# Shaping a minibinder against an RNA helicase

The binder covers a largely hydrophobic surface on a eukaryotic ATP-dependent RNA helicase. Its first strand pairs with an exposed target strand, and its first helix lies across the neighboring side chains.

Target: MNDISGKTLAYAIPIVQKLQDMQPKIKRCDGVYALIIVPTRELALQCFEIFSKLTKSFTWIVPGYLIGGEKKKSEKARLRKGVNILICTPGRLLDHLDHTACLTLEKIMFLIIDEADK

Starting binder, 91 residues: QNNFFTLILVVSLIVDGKRRTYIVPVEIPKKHLKKLIKDLADDIEESAESDDDSDEAFRKRLKEIADIIKKYSGKNSEAIKDFLKAAKEAQ

Co-folded model of the target and the binder:
């Protein structure tokens, strides 16, 4: 893991530790527990890679992203199936907040604003 | 808890090439959660157009974020007061 990875771990590790420790175990269909908003696609993908590695042993915890460049239909399908740790760029997030009913935030515990790419 | 929702807000910003991270437990009326997230997302999108990592830009970012949190969380949160104090000290 490189320098950006280490800084992301500062919040990523506590998030995964909290979620994996929850009883009863969370389900992907619960929706979003952690929402991470980052300014660029590049930071979002790096963040997603970190969470993917951290959740490898916790297969019931599902990371995902909304970063644009993908068809909205594909993003909506992923959200409908469920994502527990959602990493987003702001523009795509705003669009889904307005238009995507299956994006529910009722169970959110963590909201991260990471502008480290600046 | 009836009309309020507590979450942990983590704000990570760069100043002078260094990451500074703030942890802010926030009490939000449930009806305001979506609006808070939308305002924060708008604010991040607007700030992404700048490469300025000066102390002045950092103080401005902290104040903008603090104002958004204050708008939706109401008053009397010790964590919000701590975050606002950090924003003022960055000035």
């Amino acid at each position: 893991m490189n320098d950006i990875s280490g800084k992301t771990l500062a919040y990523a590790i506590p998030i995964v530790q909290k979620l994996q420790d929850m009883q009863p175990k969370i389900k992907r269909c619960d929706g979003v527990y952690a929402l991470i908003i980052v300014p660029t696609r590049e930071l979002a993908l790096q963040c997603f890679e970190i969470f993917s590695k951290l959740t490898k042993s916790f297969t019931w915890i599902v990371p995902g992203y909304l970063i644009g460049g993908e068809k909205k239909k594909s993003e909506k399908a992923r959200l409908r199936k469920g994502v527990n740790i959602l990493i987003c760029t702001p523009g795509r997030l705003l669009d889904h907040l307005d238009h995507t009913a299956c994006l529910t935030l009722e169970k959110i515990m963590f909201l991260i604003i990471d502008e480290a790419d600046k | 808890q009836n009309n309020f929702f507590t979450l942990i807000l983590v704000v990570s910003l760069i100043v002078d090439g260094k990451r500074r991270t703030y942890i802010v437990p926030v009490e939000i009326p449930k009806k305001h959660l979506k609006k808070l997230i939308k305002d924060l997302a708008d604010d991040i999108e607007e700030s992404a157009e700048s490469d300025d990592d000066s102390d002045e830009a950092f103080r401005k970012r902290l104040k903008e974020i603090a104002d958004i949190i204050k708008k939706y969380s109401g008053k009397n949160s010790e964590a919000i007061k701590d975050f606002l104090k950090a924003a003022k000290e960055a000035q």

All structures and outcomes here are computed, not measured. Each design alters the template, meaning the best binder so far, and is compared with it. Changed residues belong to the binder, and the residues they touch belong to the target.

## Design 1

In the first helix, Ile37 goes to Val and Ile44 to Met. The former touches target Leu35 and Leu105, the latter target Ile37, Pro39, Pro90 and Ile113.

This binder is predicted to stick better and becomes the template. The pose shifts: Val37 adds Leu111, and Met44 trades Pro39 for Val38. Flexible methionine may fit this hydrophobic patch more easily, though either change could be responsible.

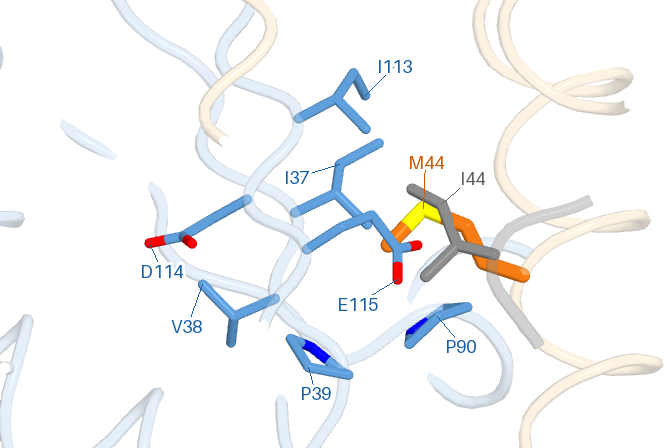
Ile44 to Met near target Val38, Pro90 and Ile113, with the old side chain gray, the new orange and target residues blue. Throughout, dashed lines are the polar contacts of just the one model drawn; the description keeps to bonds found in a majority of the models.

## Design 2

The changes are Leu7 to Met, Ile14 to Arg and Val37 to Phe. Leu7 rests on Leu111, Ile14 grazes Asp117, and Val37 touches Leu35, Leu105 and Leu111.

Together they appear binding-neutral in the prediction, so the template stays. The pose shifts, Met7 and Phe37 reach Ile108, and Arg14 hydrogen-bonds to the target backbone. Extra contacts need not mean a better design.

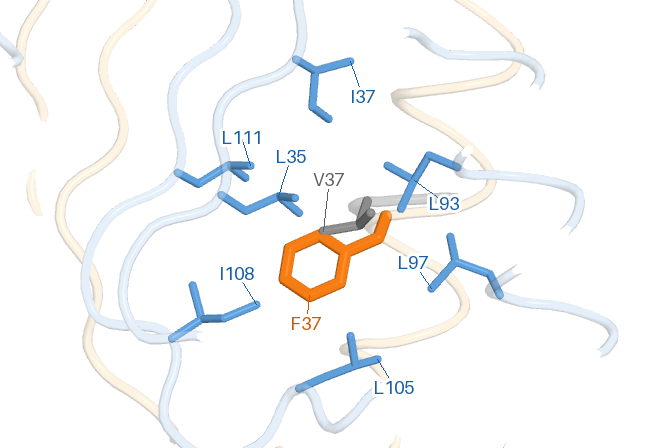
Val37 to Phe among target Leu35, Leu105, Ile108 and Leu111.

## Design 3

Asp42 goes to Lys, Arg61 to His and Ser77 to Ala. Asp42 touches Leu94, Arg61 in the second helix forms a salt bridge with Glu115, and Ser77 has no steady contact.

The modelled interface binds better, and all three changes carry forward. His61 hydrogen-bonds to Glu115, against which binder Met44 and Phe58 now also pack. The shorter histidine may make room for them.

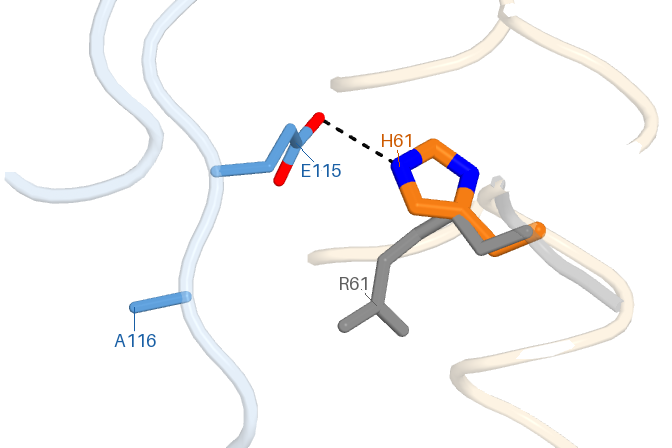
Arg61 to His beside target Glu115 and Ala116.

## Design 4

Here Leu7 becomes Val, Ile8 becomes Glu and Asp53 becomes Lys. Leu7 touches Leu111 and Asp53 touches Lys118, while Ile8 packs on Ile112 and pairs with the target backbone.

With these introduced, predicted affinity falls. Glu8 pairs further back along the target strand, beside Phe110, where a charge probably suits the hydrophobic surroundings poorly.

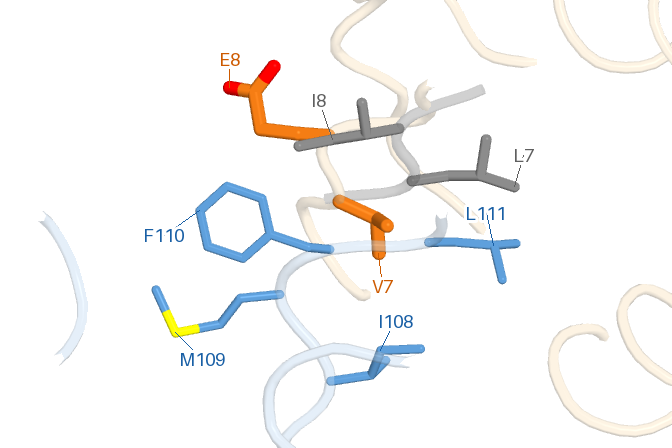
Ile8 to Glu and Leu7 to Val near target Phe110 and Leu111, with the old binder laid onto the new pose.

## Design 5

This design takes Ile14 to Val, Leu36 to Phe and Leu40 to Val. Ile14 makes a backbone hydrogen bond to Asp117, Leu36 brushes Leu111, and Leu40 packs on Ile113.

Its computed binding is far weaker than the template's. Val14 loses its contact, while Phe36 joins Val40 on Ile113. The redistributed bulk may fit badly there.

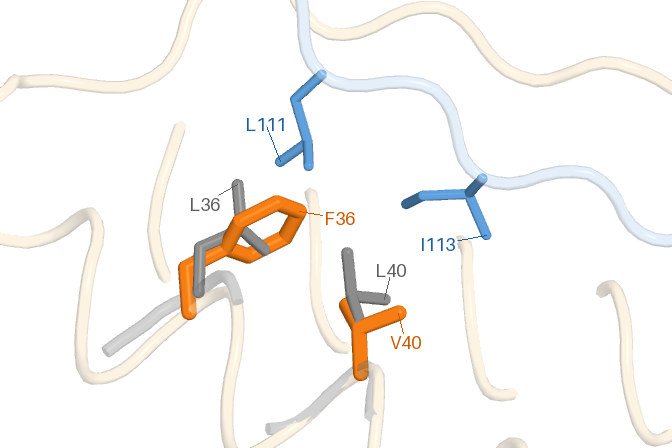
Leu40 to Val and Leu36 to Phe over target Leu111 and Ile113.

## Design 6

Ser12 changes to Thr, Leu13 to Lys and Leu40 to Asp. Ser12 pairs with the backbone of Glu115 and Asp117, Leu13 touches Asp117, and Leu40 covers Ile113.

Affinity seems far lower in the prediction. Thr12 loses the pairing and Lys13 scarcely reaches Asp117. Asp40 puts a negative charge against Ile113 and near Glu115, likely costing both burial and repulsion.

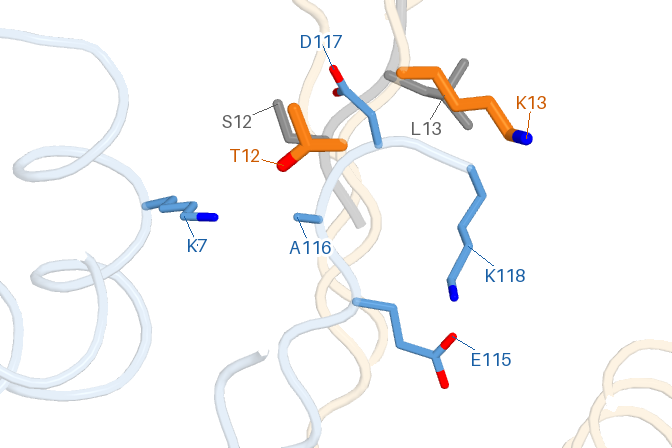
Ser12 to Thr and Leu13 to Lys near target Glu115 through Lys118.

## Design 7

Next come Leu9 to Lys, Leu33 to Ala and Ala41 to Ile. Leu9 touches Ile113, Leu33 touches Leu105 and Ile108, and Ala41 faces Pro90 and Leu94.

This binder is expected to stick far worse. Lys9 gains a salt bridge with Glu115 and Ile41 reaches Leu93, but backbone pairing with Glu115 disappears. Charge at 9 or crowding at 41 may disturb the strand.

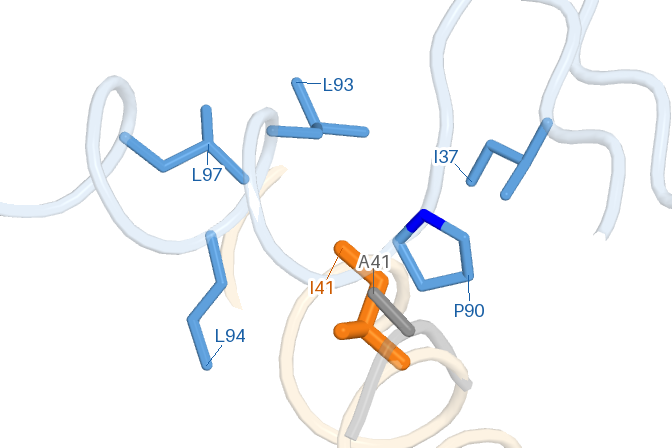
Ala41 to Ile against target Pro90, Leu93 and Leu94.

## Design 8

Leu33 goes to Ile, Met44 to Gln and Asp53 to Phe. Leu33 touches Leu105 and Ile108, Met44 spans the patch around Pro90, and Asp53 meets Lys118.

As a set, these look neutral for predicted binding, and none is kept. Ile33 retains its partners and Phe53 loses contact. Gln44 hydrogen-bonds to Glu115, perhaps offsetting its reduced hydrophobic packing.

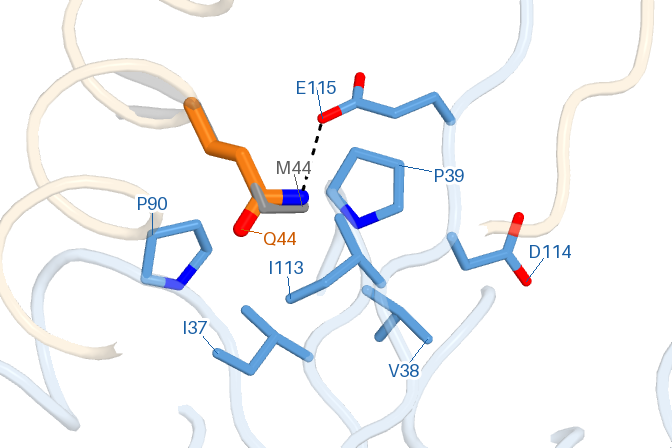
Met44 to Gln near target Pro90, Ile113 and Glu115.

## Design 9

The changes are Val11 to Ala, Leu40 to Phe and Ala48 to Lys. Val11 skims Glu115, Leu40 sits on Ile113, and Ala48 lightly touches Pro39 and Lys118.

The computed interface binds worse. Phe40 still covers Ile113, but binder Ser12 loses its backbone pairing. The larger side chains at 40 and 48 may displace the strand.

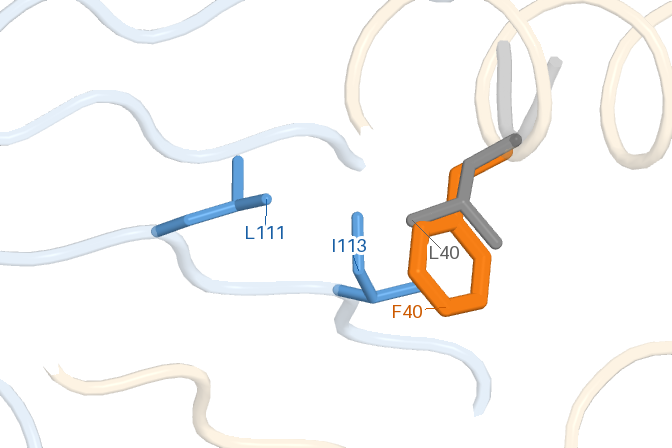
Leu40 to Phe beside target Leu111 and Ile113.

## Design 10

Leu7 becomes Phe, Lys34 becomes Pro and Asp52 becomes Ala. Leu7 packs on Leu111, Lys34 packs on Leu105, and Asp52 grazes Lys118.

With these in place, modelled affinity drops. Phe7 adds Ile113, but Pro34 hardly reaches Leu105. Proline lacks a backbone amide hydrogen and may also strain the helix.

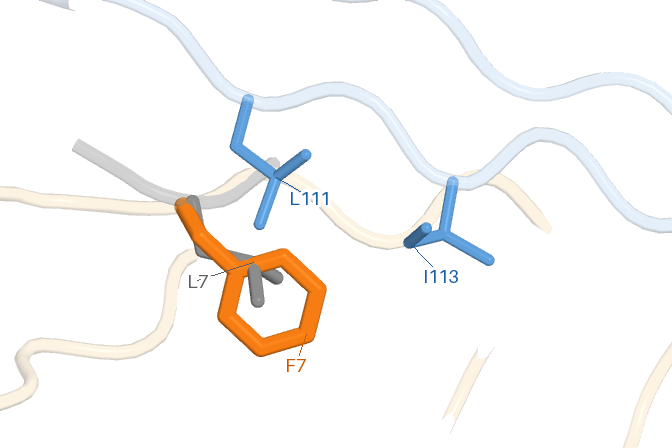
Leu7 to Phe against target Leu111 and Ile113.

## Design 11

This design changes Leu40 to Arg, Asp53 to Glu and Phe58 to Tyr. Leu40 touches Ile113, Asp53 touches Lys118, and Phe58 lies over Glu115, Ala116 and Asp117.

Its predicted binding is much weaker. Arg40 forms a salt bridge with Glu115, Glu53 loses contact, and Tyr58 moves to Lys118. The new bridge apparently cannot repay the disturbed packing.

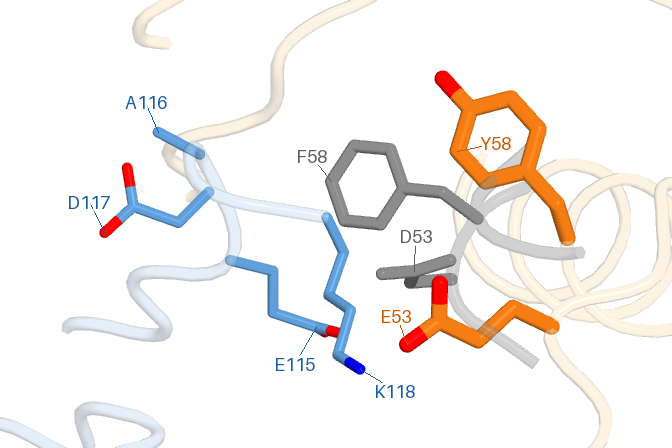
Phe58 to Tyr and Asp53 to Glu near target Glu115 through Lys118.

## Design 12

Val11 goes to Ala, Ser12 to Pro and Lys34 to Arg. Val11 brushes Glu115, Ser12 touches Ala116 and pairs with the backbone on either side, and Lys34 touches Leu105.

Affinity seems higher in the prediction, making this the template. Pro12 gives up the pairing but stays on Ala116, perhaps stiffening the strand. Arg34 adds a hydrogen bond to the Leu97 backbone, a plausible anchor for the helix.

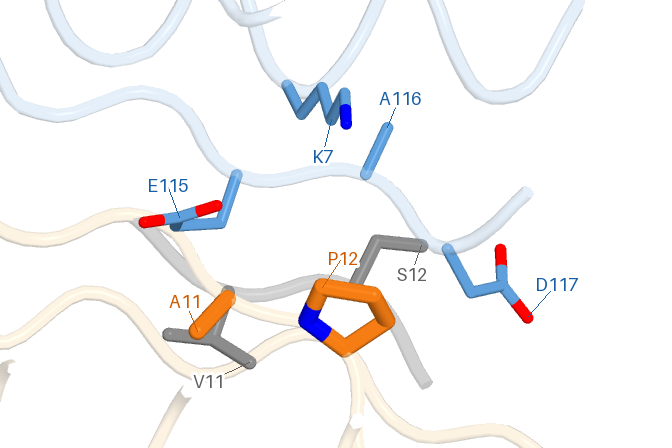
Ser12 to Pro and Val11 to Ala beside target Glu115, Ala116 and Asp117.

## Design 13

Here Ile8 becomes Glu, Ala48 becomes Ile and Ile65 becomes Leu. Ile8 packs on Ile112, Ala48 skims Pro39 and Lys118, and Ile65 skims Ile113 and Glu115.

This binder is predicted to stick worse, although Ile48 packs on Pro39 and Pro90, and Leu65 on Glu115. Glu8 keeps the backbone pairing but is probably a poor partner for Ile112.

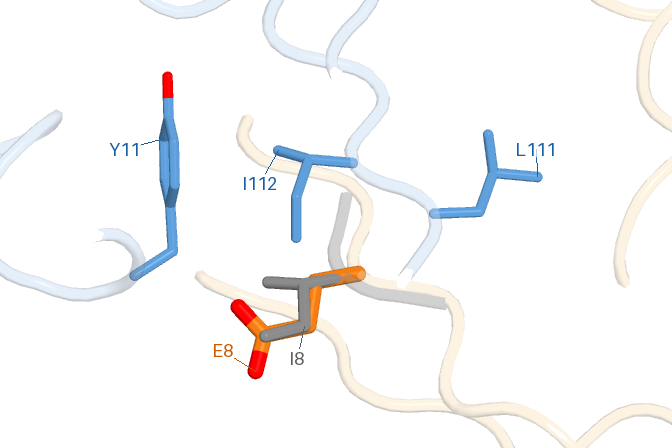
Ile8 to Glu near target Tyr11, Leu111 and Ile112.

## Design 14

The changes are Ile23 to Lys, Phe58 to Leu and Ile65 to Met. Ile23, in the second strand, grazes Ala10. Phe58 covers Ala116 and Asp117, and Ile65 brushes Ile113 and Glu115.

Together they strongly disfavor modelled binding. Met65 packs on Ile113, but Lys23 and Leu58 have no steady contact. Leucine may lack the ring's reach.

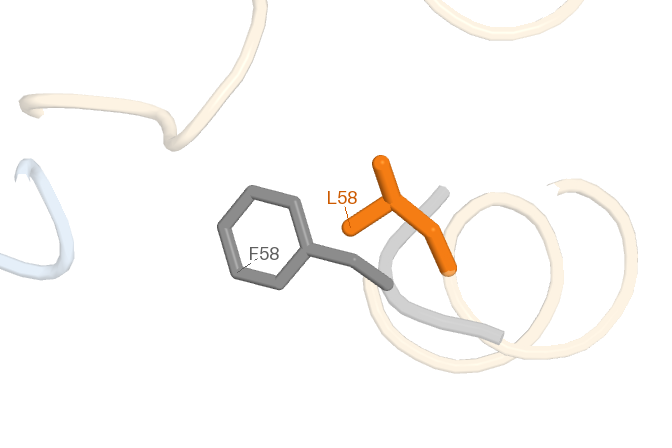
Phe58 to Leu, with the old binder laid onto the new pose and no target residue close enough to draw.

## Design 15

Thr6 changes to Lys, Arg34 to Glu and Leu40 to Asn. Thr6 touches Phe110 and pairs with the target strand, Arg34 holds Leu97 and Leu105, and Leu40 covers Ile113.

The interface is predicted to bind far worse. No reliable pose emerges, so contacts cannot tell us why.

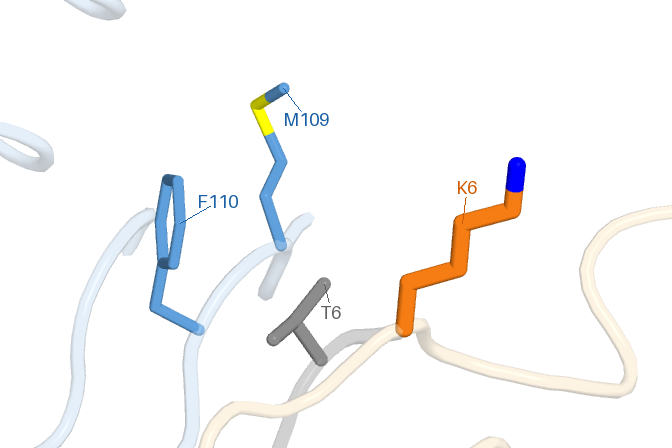
Thr6 to Lys near target Met109 and Phe110, with the variant laid onto the earlier design's pose.

## Design 16

Ile8, on Ile112, goes to Glu, and Ile23, just touching Ala10, goes to Tyr.

With both introduced, computed affinity falls sharply. Tyr23 finds no steady partner. Glu8 again keeps its backbone bonds, suggesting that pairing cannot replace a hydrophobic side chain here.

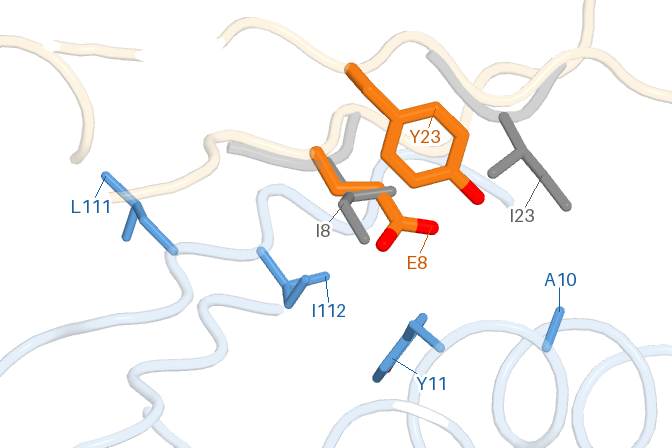
Ile8 to Glu and Ile23 to Tyr near target Ala10, Tyr11 and Ile112.

## Design 17

Leu7 becomes Val, Lys18 becomes Ile and Leu33 becomes Ala. Leu7 touches Leu111, Lys18 has no steady contact, and Leu33 packs on Leu105 and Ile108.

Predicted binding is on par with the template, which stays. Val7 keeps Leu111, while Ala33 only brushes its partners. This suggests that the losses in designs 4 and 7 came mainly from their other changes.

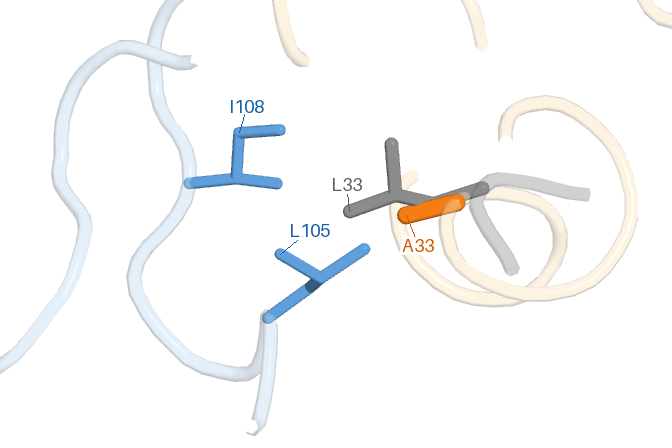
Leu33 to Ala beside target Leu105 and Ile108.

## Design 18

Ile8 goes to Gln, Arg34 to Gln and Ala48 to Ile. Ile8 rests on Ile112, Arg34 holds Leu97 and Leu105, and Ala48 skims Pro39 and Lys118.

Affinity seems lower in the prediction. Ile48 packs on Pro39 and Pro90, but Gln34 loses the Leu97 hydrogen bond. Gln8 stays on Ile112, so even uncharged polarity may be unwelcome there.

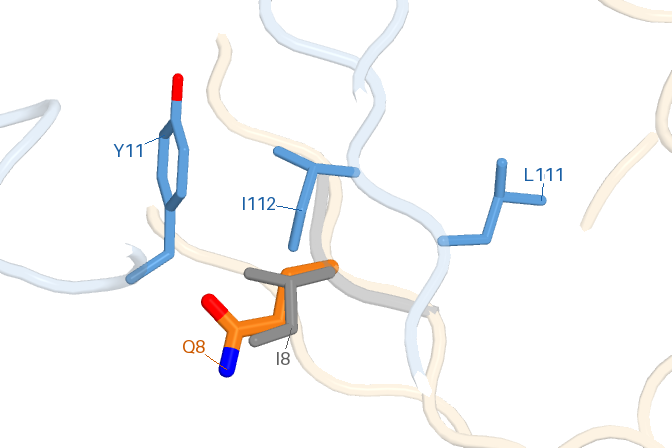
Ile8 to Gln near target Tyr11, Leu111 and Ile112.

## What this target wants

The best binder is design 12, which also carries the changes from designs 1 and 3. Its interface is confidently modelled, and it is predicted to bind far better than the start.

Final binder: QNNFFTLILVAPLIVDGKRRTYIVPVEIPKKHLRKLVKDLAKDMEESAESDDDSDEAFRKHLKEIADIIKKYSGKNAEAIKDFLKAAKEAQ

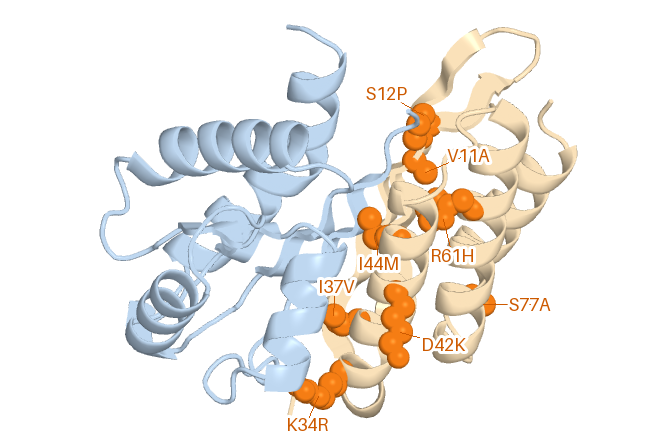
The final complex, with the target pale blue, the binder pale orange and side chains that differ from the start as orange spheres.

Because changes came in groups, each position's role is an inference. The predictions favor backbone pairing of binder Thr6, Ile8 and Val10 along target Met109 to Glu115, with hydrophobic side chains at 8 and 9 and Pro12 on target Ala116.

In the first helix, they favor Leu40 on target Ile113, a small Ala41, Val37 and flexible Met44 on the hydrophobic surface, and Arg34 reaching the target backbone. In the second, they favor Phe58 over target Ala116 and His61 bonding to target Glu115. Binder positions 7, 33, 37 and 44 tolerate some variation.

They argue against polar residues at 8, proline at 34, extra bulk at 48, and replacing Ile23, Leu40 or Phe58. Above all, they discourage trading hydrophobic packing on target Ile113 for a charged side chain, even one that gains a salt bridge.